# Designing an antibody Fv against an Ltp family lipoprotein

The target is an Ltp family lipoprotein from Pseudomonadota, possibly a single domain of it: MSRIDYGDISMKFMKIVVTTFLFVSASTWAGDLTGPQNNAARTAKQYLSMSGFSRDGLIQQLSSDAGDGFEISDATVAVDSLNVDWNHQAVKSAKQYLSMMGFSCKGLINQLSSSSGDQFTVEQATHGAKQSGGC

The starting Fv, numbered sequentially along each chain: VH: QVHLQQSGAELLRPGTSVKMSCKASGYTSTLLVIGWTKQRPGHGLEWIGDINVNDGYTNYNEKFKGKATLTADKSSSTAYMQFSSLTSEDSAIYYCARPRFISPIPVAMDYWGQGTSVTVSS VL: DIILTQDELSNPVTSGESVSISCRSSKSLLLDGGFSLLNWFLQRPGQSPQLLIYLASRRFSGVSDRFSGSGSGTDFTLEISRVKAEDVGVYYCQQFSGKLWTFGGGTKLEIK

In silico complex, binder last:
Amino acid sequence: MSRIDYGDISMKFMKIVVTTFLFVSASTWAGDLTGPQNNAARTAKQYLSMSGFSRDGLIQQLSSDAGDGFEISDATVAVDSLNVDWNHQAVKSAKQYLSMMGFSCKGLINQLSSSSGDQFTVEQATHGAKQSGGC
Amino acid sequence: QVHLQQSGAELLRPGTSVKMSCKASGYTSTLLVIGWTKQRPGHGLEWIGDINVNDGYTNYNEKFKGKATLTADKSSSTAYMQFSSLTSEDSAIYYCARPRFISPIPVAMDYWGQGTSVTVSS
Amino acid sequence: DIILTQDELSNPVTSGESVSISCRSSKSLLLDGGFSLLNWFLQRPGQSPQLLIYLASRRFSGVSDRFSGSGSGTDFTLEISRVKAEDVGVYYCQQFSGKLWTFGGGTKLEIK
């Protein structure tokens, strides 16, 4: 204990902490996206303008080989950064379905919430179906 | 793998009717829509109509209303198209195809049946 | 109603060359978000149509990168680089609008 002076270690840690803190502060920005993440977010906004999407459906569209081919981790960060109202997206999707084809209330909820469909949560799908007039 | 299997070739007389089928297999989606096209020899593709197999909802090209009748059997994942009052102009290959949806917009016809050849001769 | 117009290729194409196929729409196919709802298909002799490109520029899964789509609104182009014998057939553009499915008249590709 006395060989390792807490004051002396504190001064060395303070210099290391200040240097490390300066490097960390210089190399990281709060809330910044990487280049690929910014590209994914821009593309996500384009999709959300075109159609209603669930969170998982949008990530899948961005990251699939048949889609845009973004890394799943980049697509996930990008989508979550947009703070999307997924209940509103479910309403948008429900209205778009009802404008093009017939659905029963149960059928619409199933299409919106199915893992092989639109991948909304059941709560989001139910909200969308009710607010669109499908229920 | 999604597969669309169409019924076999038909040789028919004018004034009769024909009913052809398109059976979907290997799909896991809760939404199955089947679209139908006509292709006369040496001609392009012409949309006839489509049907939601799950609830029977139909859309028709106005040109084919009264000529074509689309039906479906949900339990067998099969769509049917019936043509009435056949003429030589109905001689064509008829394809079924499935639209791919990007929630909920149809964006592409990603799977096609092999075609049903219909020949109407006097 | 929307009319899709495709030009004919004037001559057969030499194997290994590039070719451009055009499609023009009588009305804009532009969607919100900057996408255009236009598809490209290839129909090889004696075969069903197969999807190449969707949303004007998105290559379908398994389609060679020799195929690329471009354009927006009313004017669209399919480019085929290093044309091969397997590319022979008729190319169709197609759109969905107002619950209507519309095909272009087709563009025949032949190799000399």
């Amino acid at each position: 204990m006395s060989r390792i002076d807490y004051g002396d270690i504190s001064m060395k840690f303070m210099k290391i902490v200040v240097t490390t803190f300066l490097f960390v502060s210089a190399s990281t920005w709060a809330g910044d996206l990487t280049g690929p993440q910014n590209n994914a977010a821009r593309t996500a906004k384009q999709y959300l303008s075109m159609s209603g999407f669930s969170r998982d459906g949008l990530i899948q569209q961005l990251s699939s080989d048949a889609g845009d081919g973004f890394e799943i981790s980049d697509a996930t960060v990008a989508v979550d950064s947009l703070n999307v109202d997924w209940n509103h997206q479910a309403v948008k999707s429900a209205k778009q379905y009802l404008s093009m084809m017939g659905f029963s209330c149960k059928g619409l909820i199933n299409q919106l919430s199915s893992s092989s469909g639109d991948q909304f949560t059941v709560e989001q799908a139910t909200h969308g179906a009710k607010q669109s007039g499908g229920c | 793998q999604v597969h669309l299997q169409q019924s076999g070739a038909e040789l028919l007389r004018p004034g009769t009717s024909v009913k052809m089928s398109c059976k979907a297999s290997g799909y896991t989606s809760t939404l199955l829509v089947i679209g139908w096209t006509k292709q006369r020899p040496g001609h392009g593709l012409e949309w006839i109509g489509d049907i939601n197999v799950n609830d029977g909802y139909t859309n028709y090209n106005e040109k084919f209303k009264g000529k074509a009748t689309l039906t479906a059997d949900k339990s067998s994942s099969t769509a049917y198209m019936q043509f009435s009052s056949l003429t030589s102009e109905d001689s064509a290959i008829y394809y079924c195809a499935r639209p791919r949806f990007i929630s909920p917009i149809p964006v592409a016809m990603d799977y096609w049946g092999q075609g049903t050849s219909v020949t109407v001769s006097s | 109603d929307i009319i899709l117009t495709q030009d004919e290729l004037s001559n057969p194409v030499t194997s290994g060359e590039s070719v451009s196929i055009s499609c023009r729409s009588s009305k804009s196919l532009l969607l919100d978000g900057g996408f255009s709802l236009l598809n490209w298909f290839l129909q090889r002799p004696g075969q069903s149509p197969q999807l190449l490109i969707y949303l004007a520029s998105r290559r379908f899964s398994g389609v060679s990168d020799r195929f690329s789509g471009s354009g927006s609104g009313t004017d669209f182009t399919l480019e085929i680089s290093r044309v091969k014998a397997e590319d022979v057939g008729v190319y169709y553009c197609q759109q969905f609008s107002g619950k209507l499915w519309t095909f272009g008249g087709g563009t025949k590709l032949e190799i000399k």

All structures here are computed, and every verdict on binding is a prediction from the modeled interface, not a measurement.

## Step 1: Light G33K

What happens when lysine replaces light Gly33 in CDR-L1? Predicted affinity decreases, so the starting Fv remains the working design. The glycine only grazes target Gln46 and Ser49, and the lysine variant cannot be placed reliably on the target. The loop may need glycine's small size or backbone freedom, though that is a tentative reading.

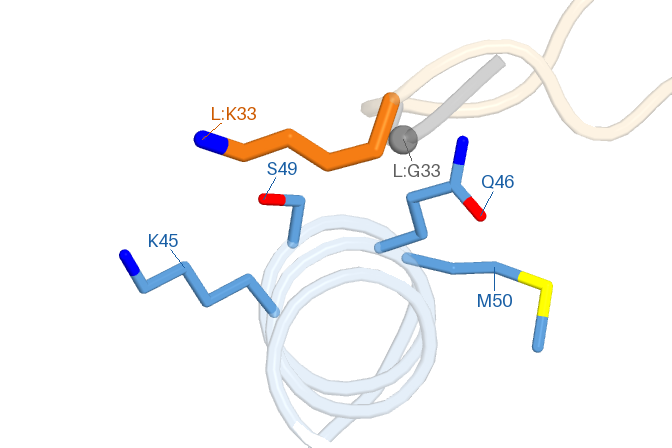
Light G33K laid onto the earlier pose near target Lys45, Gln46, Ser49 and Met50, with the old side chain gray, the new one orange and target residues blue. These views use one predicted model apiece and draw its polar contacts as dashes; the discussion ignores those that don't recur across predictions.

## Step 2: Light F35I

How does isoleucine compare with light Phe35, also in CDR-L1? It brings a predicted loss and is dropped. Both side chains rest against Gln46, Tyr47 and Met50 on a target helix, and light Arg58 even gains packing against Tyr47. The contacts alone do not explain the loss.

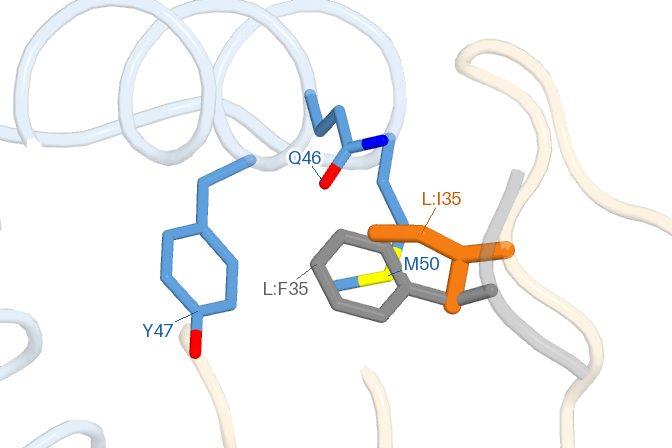
Light F35I beside target Gln46, Tyr47 and Met50.

## Step 3: Light F35L

And leucine at the same position? Predicted affinity is about unchanged, and the working design keeps phenylalanine. Leucine holds target Gln46 and Tyr47 but lets go of Met50, which forms a backbone hydrogen bond with light Asp32 instead. An aromatic ring seems dispensable here, while isoleucine's branch close to the backbone may fit less well.

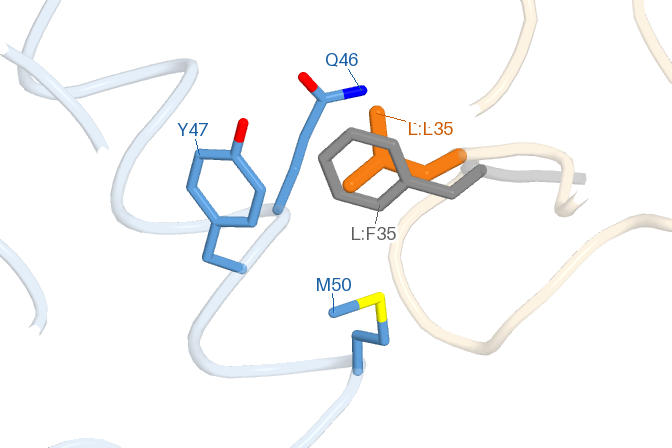
Light F35L with target Gln46, Tyr47 and Met50.

## Step 4: Light L55S

What does serine do in place of light Leu55 in CDR-L2? The variant is expected to be a much weaker binder and is set aside. Leucine makes only glancing contact with target Met50, yet with serine no dependable pose emerges. So slight a contact hardly accounts for the result; leucine's hydrophobic bulk may support neighboring loops.

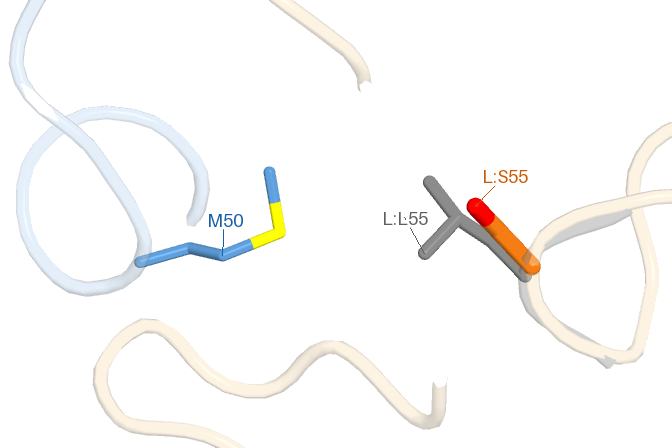
Light L55S laid onto the earlier pose, next to target Met50.

## Step 5: Heavy D55I

What follows from exchanging heavy Asp55 in CDR-H2 for isoleucine? Predicted affinity increases sharply, and this becomes the working design. Aspartate only skirts Gly102 and Phe103 in a target loop, whereas isoleucine settles against Phe103. A charged carboxylate is a poor partner for a phenyl ring, so the gain probably comes from matching one nonpolar surface with another.

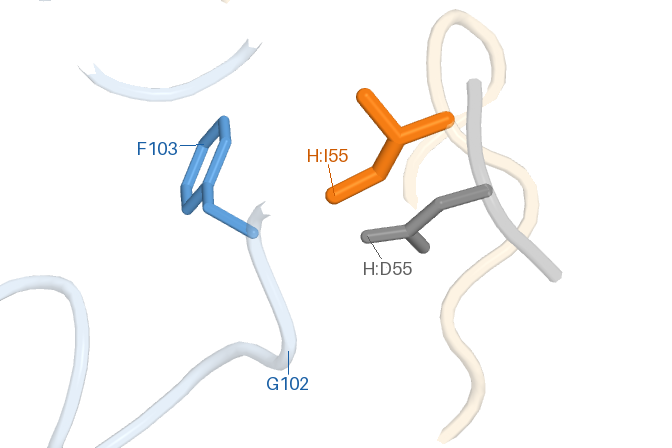
Heavy D55I beside target Gly102 and Phe103.

## Step 6: Heavy S103I

How does isoleucine fare at heavy Ser103 in CDR-H3? The result is a predicted loss, and serine stays. In the working design, serine hydrogen-bonds to target Tyr97 and Asp118. Isoleucine instead presses against those residues and Gly117, keeping the backbone bond to Ser51. Heavy Thr30 and Arg100 lose their hydrogen bonds to the target backbone, which suggests that extra bulk here disturbs the surrounding fit.

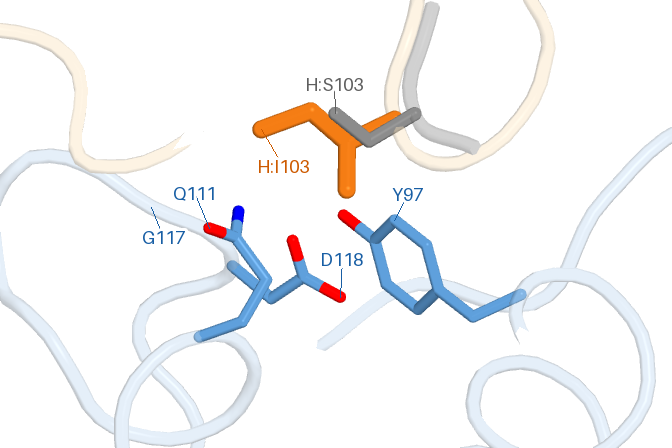
Heavy S103I among target Tyr97, Gln111, Gly117 and Asp118.

## Step 7: Heavy L31F

What is the effect of phenylalanine at heavy Leu31 in CDR-H1? Predicted affinity decreases, and leucine is retained. Leucine lies against target Tyr97 and Met101; the ring keeps Tyr97 but trades Met101 for Phe103 and Gln111. Despite some new contacts elsewhere, heavy Thr30 releases target Ser116 and heavy Arg100 loses its bond to Ala66. The larger side chain may nudge its neighbors out of place.

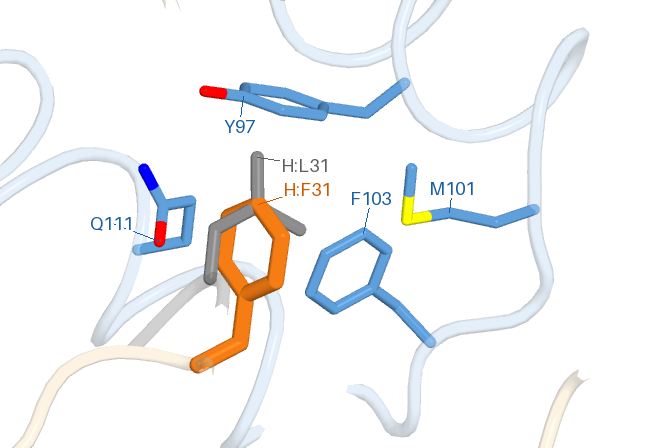
Heavy L31F, with the old binder laid onto the new pose, near target Tyr97, Met101, Phe103 and Gln111.

## Step 8: Light G33D

What about aspartate at light Gly33? It gives a large predicted loss and is discarded. In the working design, the glycine backbone hydrogen-bonds to target Gln46. Aspartate gives this up to bond with and lean on Ser49, while light Phe35 loses target Tyr47 and light Tyr54 loses its bond to Ala66. With both charges faring poorly, the likelier problem is having a side chain here at all.

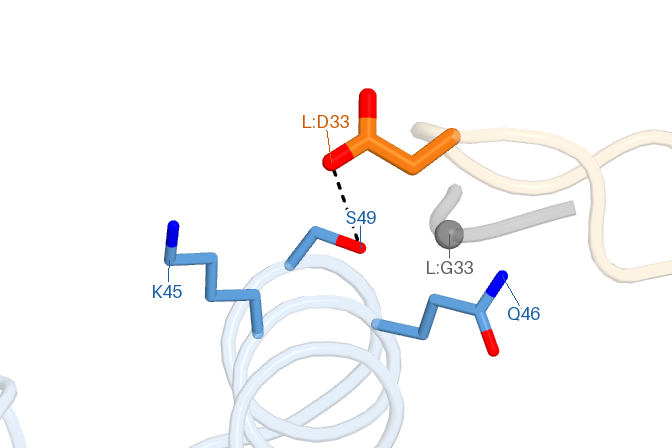
Light G33D near target Lys45, Gln46 and Ser49.

## Step 9: Light R58N

How does the design respond to asparagine at light Arg58 in CDR-L2? A weaker binder is expected, so arginine remains. Arginine hydrogen-bonds to target Tyr47 and forms a salt bridge with Asp68. Asparagine makes no lasting target contact, presumably because it lacks both the reach and the positive charge. Heavy Ile105 also comes away from target Met50.

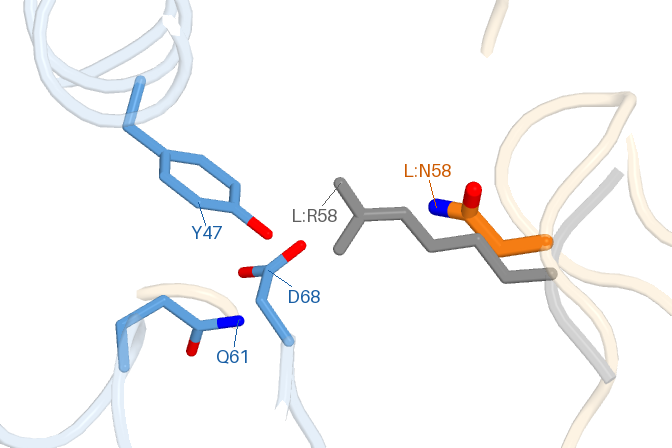
Light R58N with target Tyr47, Gln61 and Asp68.

## Step 10: Heavy P104A

What comes of replacing heavy Pro104 in CDR-H3 with alanine? There is a predicted gain, and the mutation joins D55I in the working design. Proline sits against Gln96, Tyr97 and Met100 on a target helix; alanine keeps Gln96 and Tyr97. Next door, heavy Ser103 rearranges, giving up its bond to target Tyr97 and engaging Gly52 and Phe53. Removing proline's rigid ring may let the loop settle more comfortably.

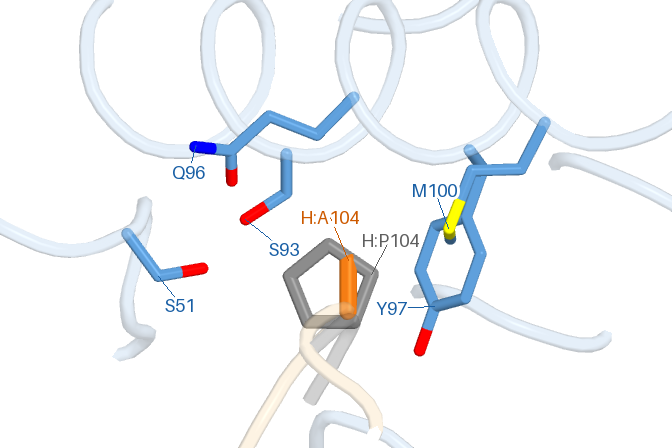
Heavy P104A among target Ser51, Ser93, Gln96, Tyr97 and Met100.

## Step 11: Heavy Y57E

How does glutamate perform in place of heavy Tyr57 in CDR-H2? Predicted affinity decreases, and the mutation is not kept. Tyrosine covers target Met101 and Gly102, but glutamate reaches only Gly102. Heavy Asn52 and Phe101 lose Met101 as well. The ring appears to organize a cluster around this nonpolar methionine, a role that a carboxylate is unlikely to fill.

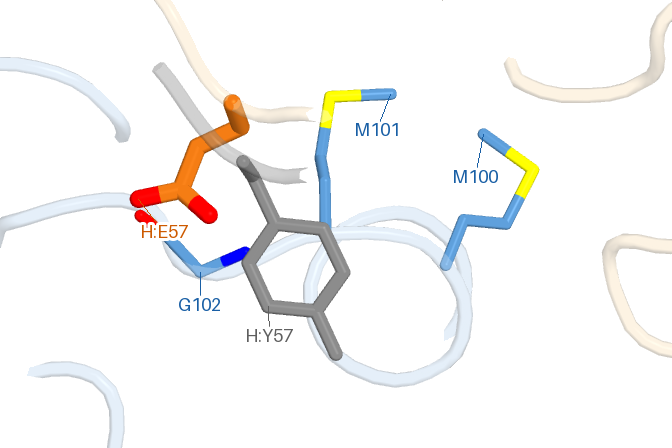
Heavy Y57E beside target Met100, Met101 and Gly102.

## Step 12: Heavy I102F

What changes with phenylalanine at heavy Ile102 in CDR-H3? Predicted affinity decreases steeply, so isoleucine stays. Isoleucine nestles among target Met50, Phe53 and Gln61. Phenylalanine keeps these and adds Tyr47 and a backbone bond to Ser51, but the pose moves: heavy Phe101 leaves target Met101, and heavy Ser103 leaves Phe53. The ring probably overfills the site, and the new contacts do not compensate.

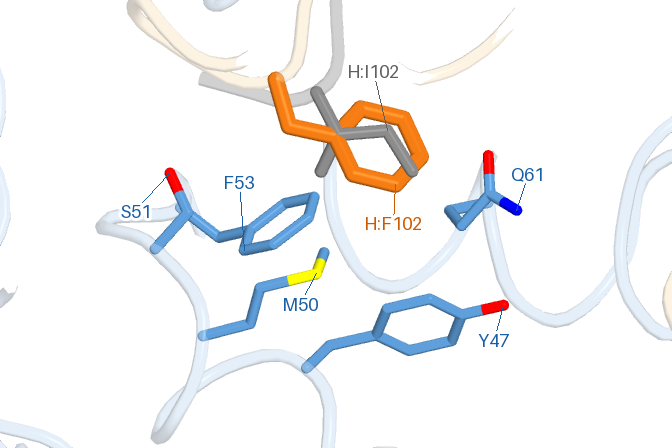
Heavy I102F, with the old binder laid onto the new pose, among target Tyr47, Met50, Ser51, Phe53 and Gln61.

## Step 13: Heavy A104F

And phenylalanine at heavy Ala104? This variant is expected to be a far weaker binder, and alanine is kept. The ring retains target Gln96 and reaches Ser51 and Met100, but loses Tyr97. Heavy Asn52 also parts from target Met101, and light Asp32 from Ser49. Alanine outperforming both proline and phenylalanine suggests that space against this helix is limited.

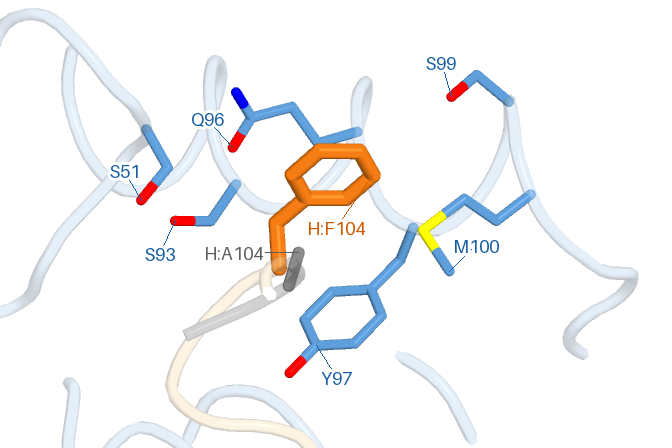
Heavy A104F near target Ser51, Gln96, Tyr97 and Met100.

## Step 14: Heavy S103G

What does glycine do at heavy Ser103? Predicted affinity increases, and the working design now carries S103G with D55I and P104A. Serine hydrogen-bonds to target Ser51 and Gly52 and touches Phe53; glycine merely brushes this area. The additions come elsewhere: heavy Ala104 gains a backbone bond to target Ser51, heavy Leu31 meets Tyr97, and heavy Arg100 rests against Ala66. Together with the isoleucine result, this suggests that room or flexibility matters more here than serine's hydroxyl.

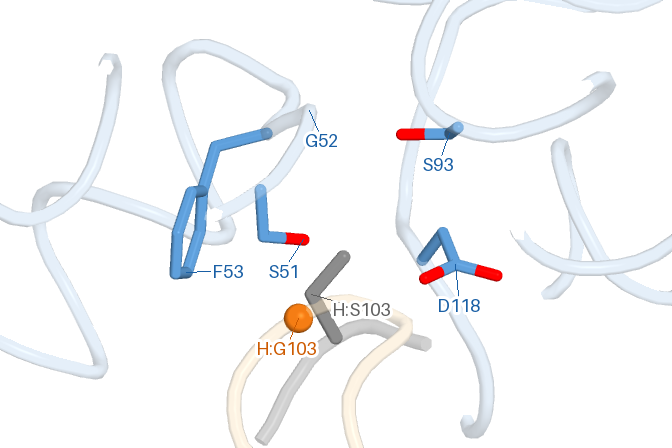
Heavy S103G among target Ser51, Gly52, Phe53, Ser93 and Asp118.

## Step 15: Light G33L

How does leucine do at light Gly33? It produces a predicted loss, leaving the working design as it is. Glycine lightly touches target Gln46, Ser49 and Met50. Leucine packs against Ser49, but light Asp32 loses that same contact, and heavy Arg100 loses its packing with Ala66. Positive, negative and nonpolar replacements all fall short, which points to glycine's size or backbone geometry.

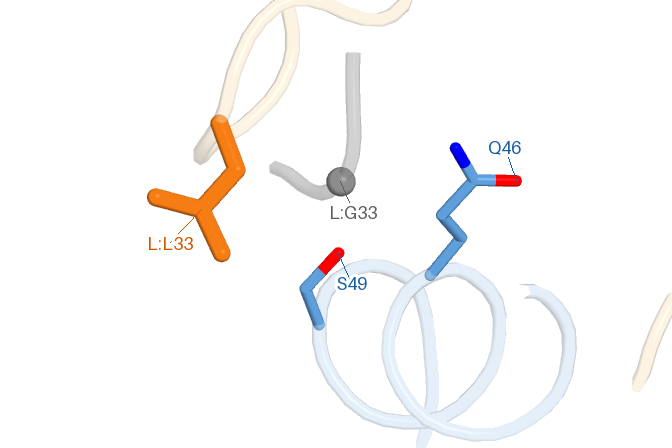
Light G33L beside target Gln46 and Ser49.

## Step 16: Heavy V33I

What happens when heavy Val33 in CDR-H1 becomes isoleucine? Predicted affinity holds roughly level, and valine stays. Valine scarcely reaches target Met101; the longer isoleucine packs against it, but heavy Phe101 no longer does. One nonpolar contact seems simply to replace another.

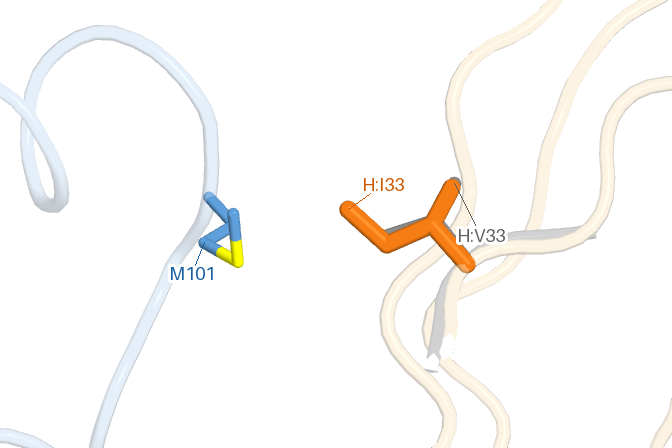
Heavy V33I next to target Met101.

## What this target wants from a binder

The best design overall carries heavy D55I, S103G and P104A, with the light chain unchanged. Its interface is modeled with confidence, and it is expected to be a much stronger binder than the starting Fv.

Its sequence is: VH: QVHLQQSGAELLRPGTSVKMSCKASGYTSTLLVIGWTKQRPGHGLEWIGDINVNIGYTNYNEKFKGKATLTADKSSSTAYMQFSSLTSEDSAIYYCARPRFIGAIPVAMDYWGQGTSVTVSS VL: DIILTQDELSNPVTSGESVSISCRSSKSLLLDGGFSLLNWFLQRPGQSPQLLIYLASRRFSGVSDRFSGSGSGTDFTLEISRVKAEDVGVYYCQQFSGKLWTFGGGTKLEIK

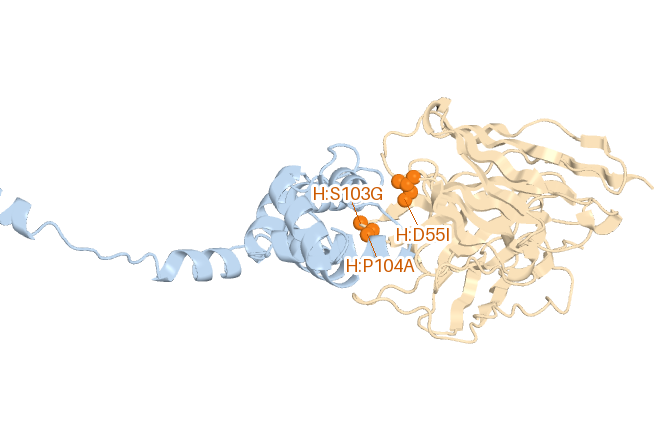
The whole final complex, with the target pale blue, the binder pale orange and the side chains that differ from the start as orange spheres.

The predictions favor nonpolar cover for the target loop from Met101 to Phe103: isoleucine at heavy 55, an aromatic ring at heavy 57, and leucine over phenylalanine at heavy 31. Valine and isoleucine serve about equally at heavy 33. In CDR-H3, they favor isoleucine at heavy 102, against target Tyr47, Met50, Phe53 and Gln61, followed by glycine at 103 and alanine at 104, near target Ser51 and Tyr97.

On the light chain, they favor glycine at 33, phenylalanine or leucine at 35 against the target's Tyr47 helix, leucine at 55, and arginine at 58 to pair with target Asp68. Heavy Thr30 and Arg100 add hydrogen bonds, while heavy Ile105 and Pro106 cover target Met50 and Met100, though these binder positions are untested.

The predictions argue against extra bulk at heavy 102 to 104, acidic residues at heavy 55 or 57, replacing light Gly33, and shortening light Leu55 or Arg58. Above all, they favor side chains that fit without disturbing their neighbors, even over ones that touch more of the target.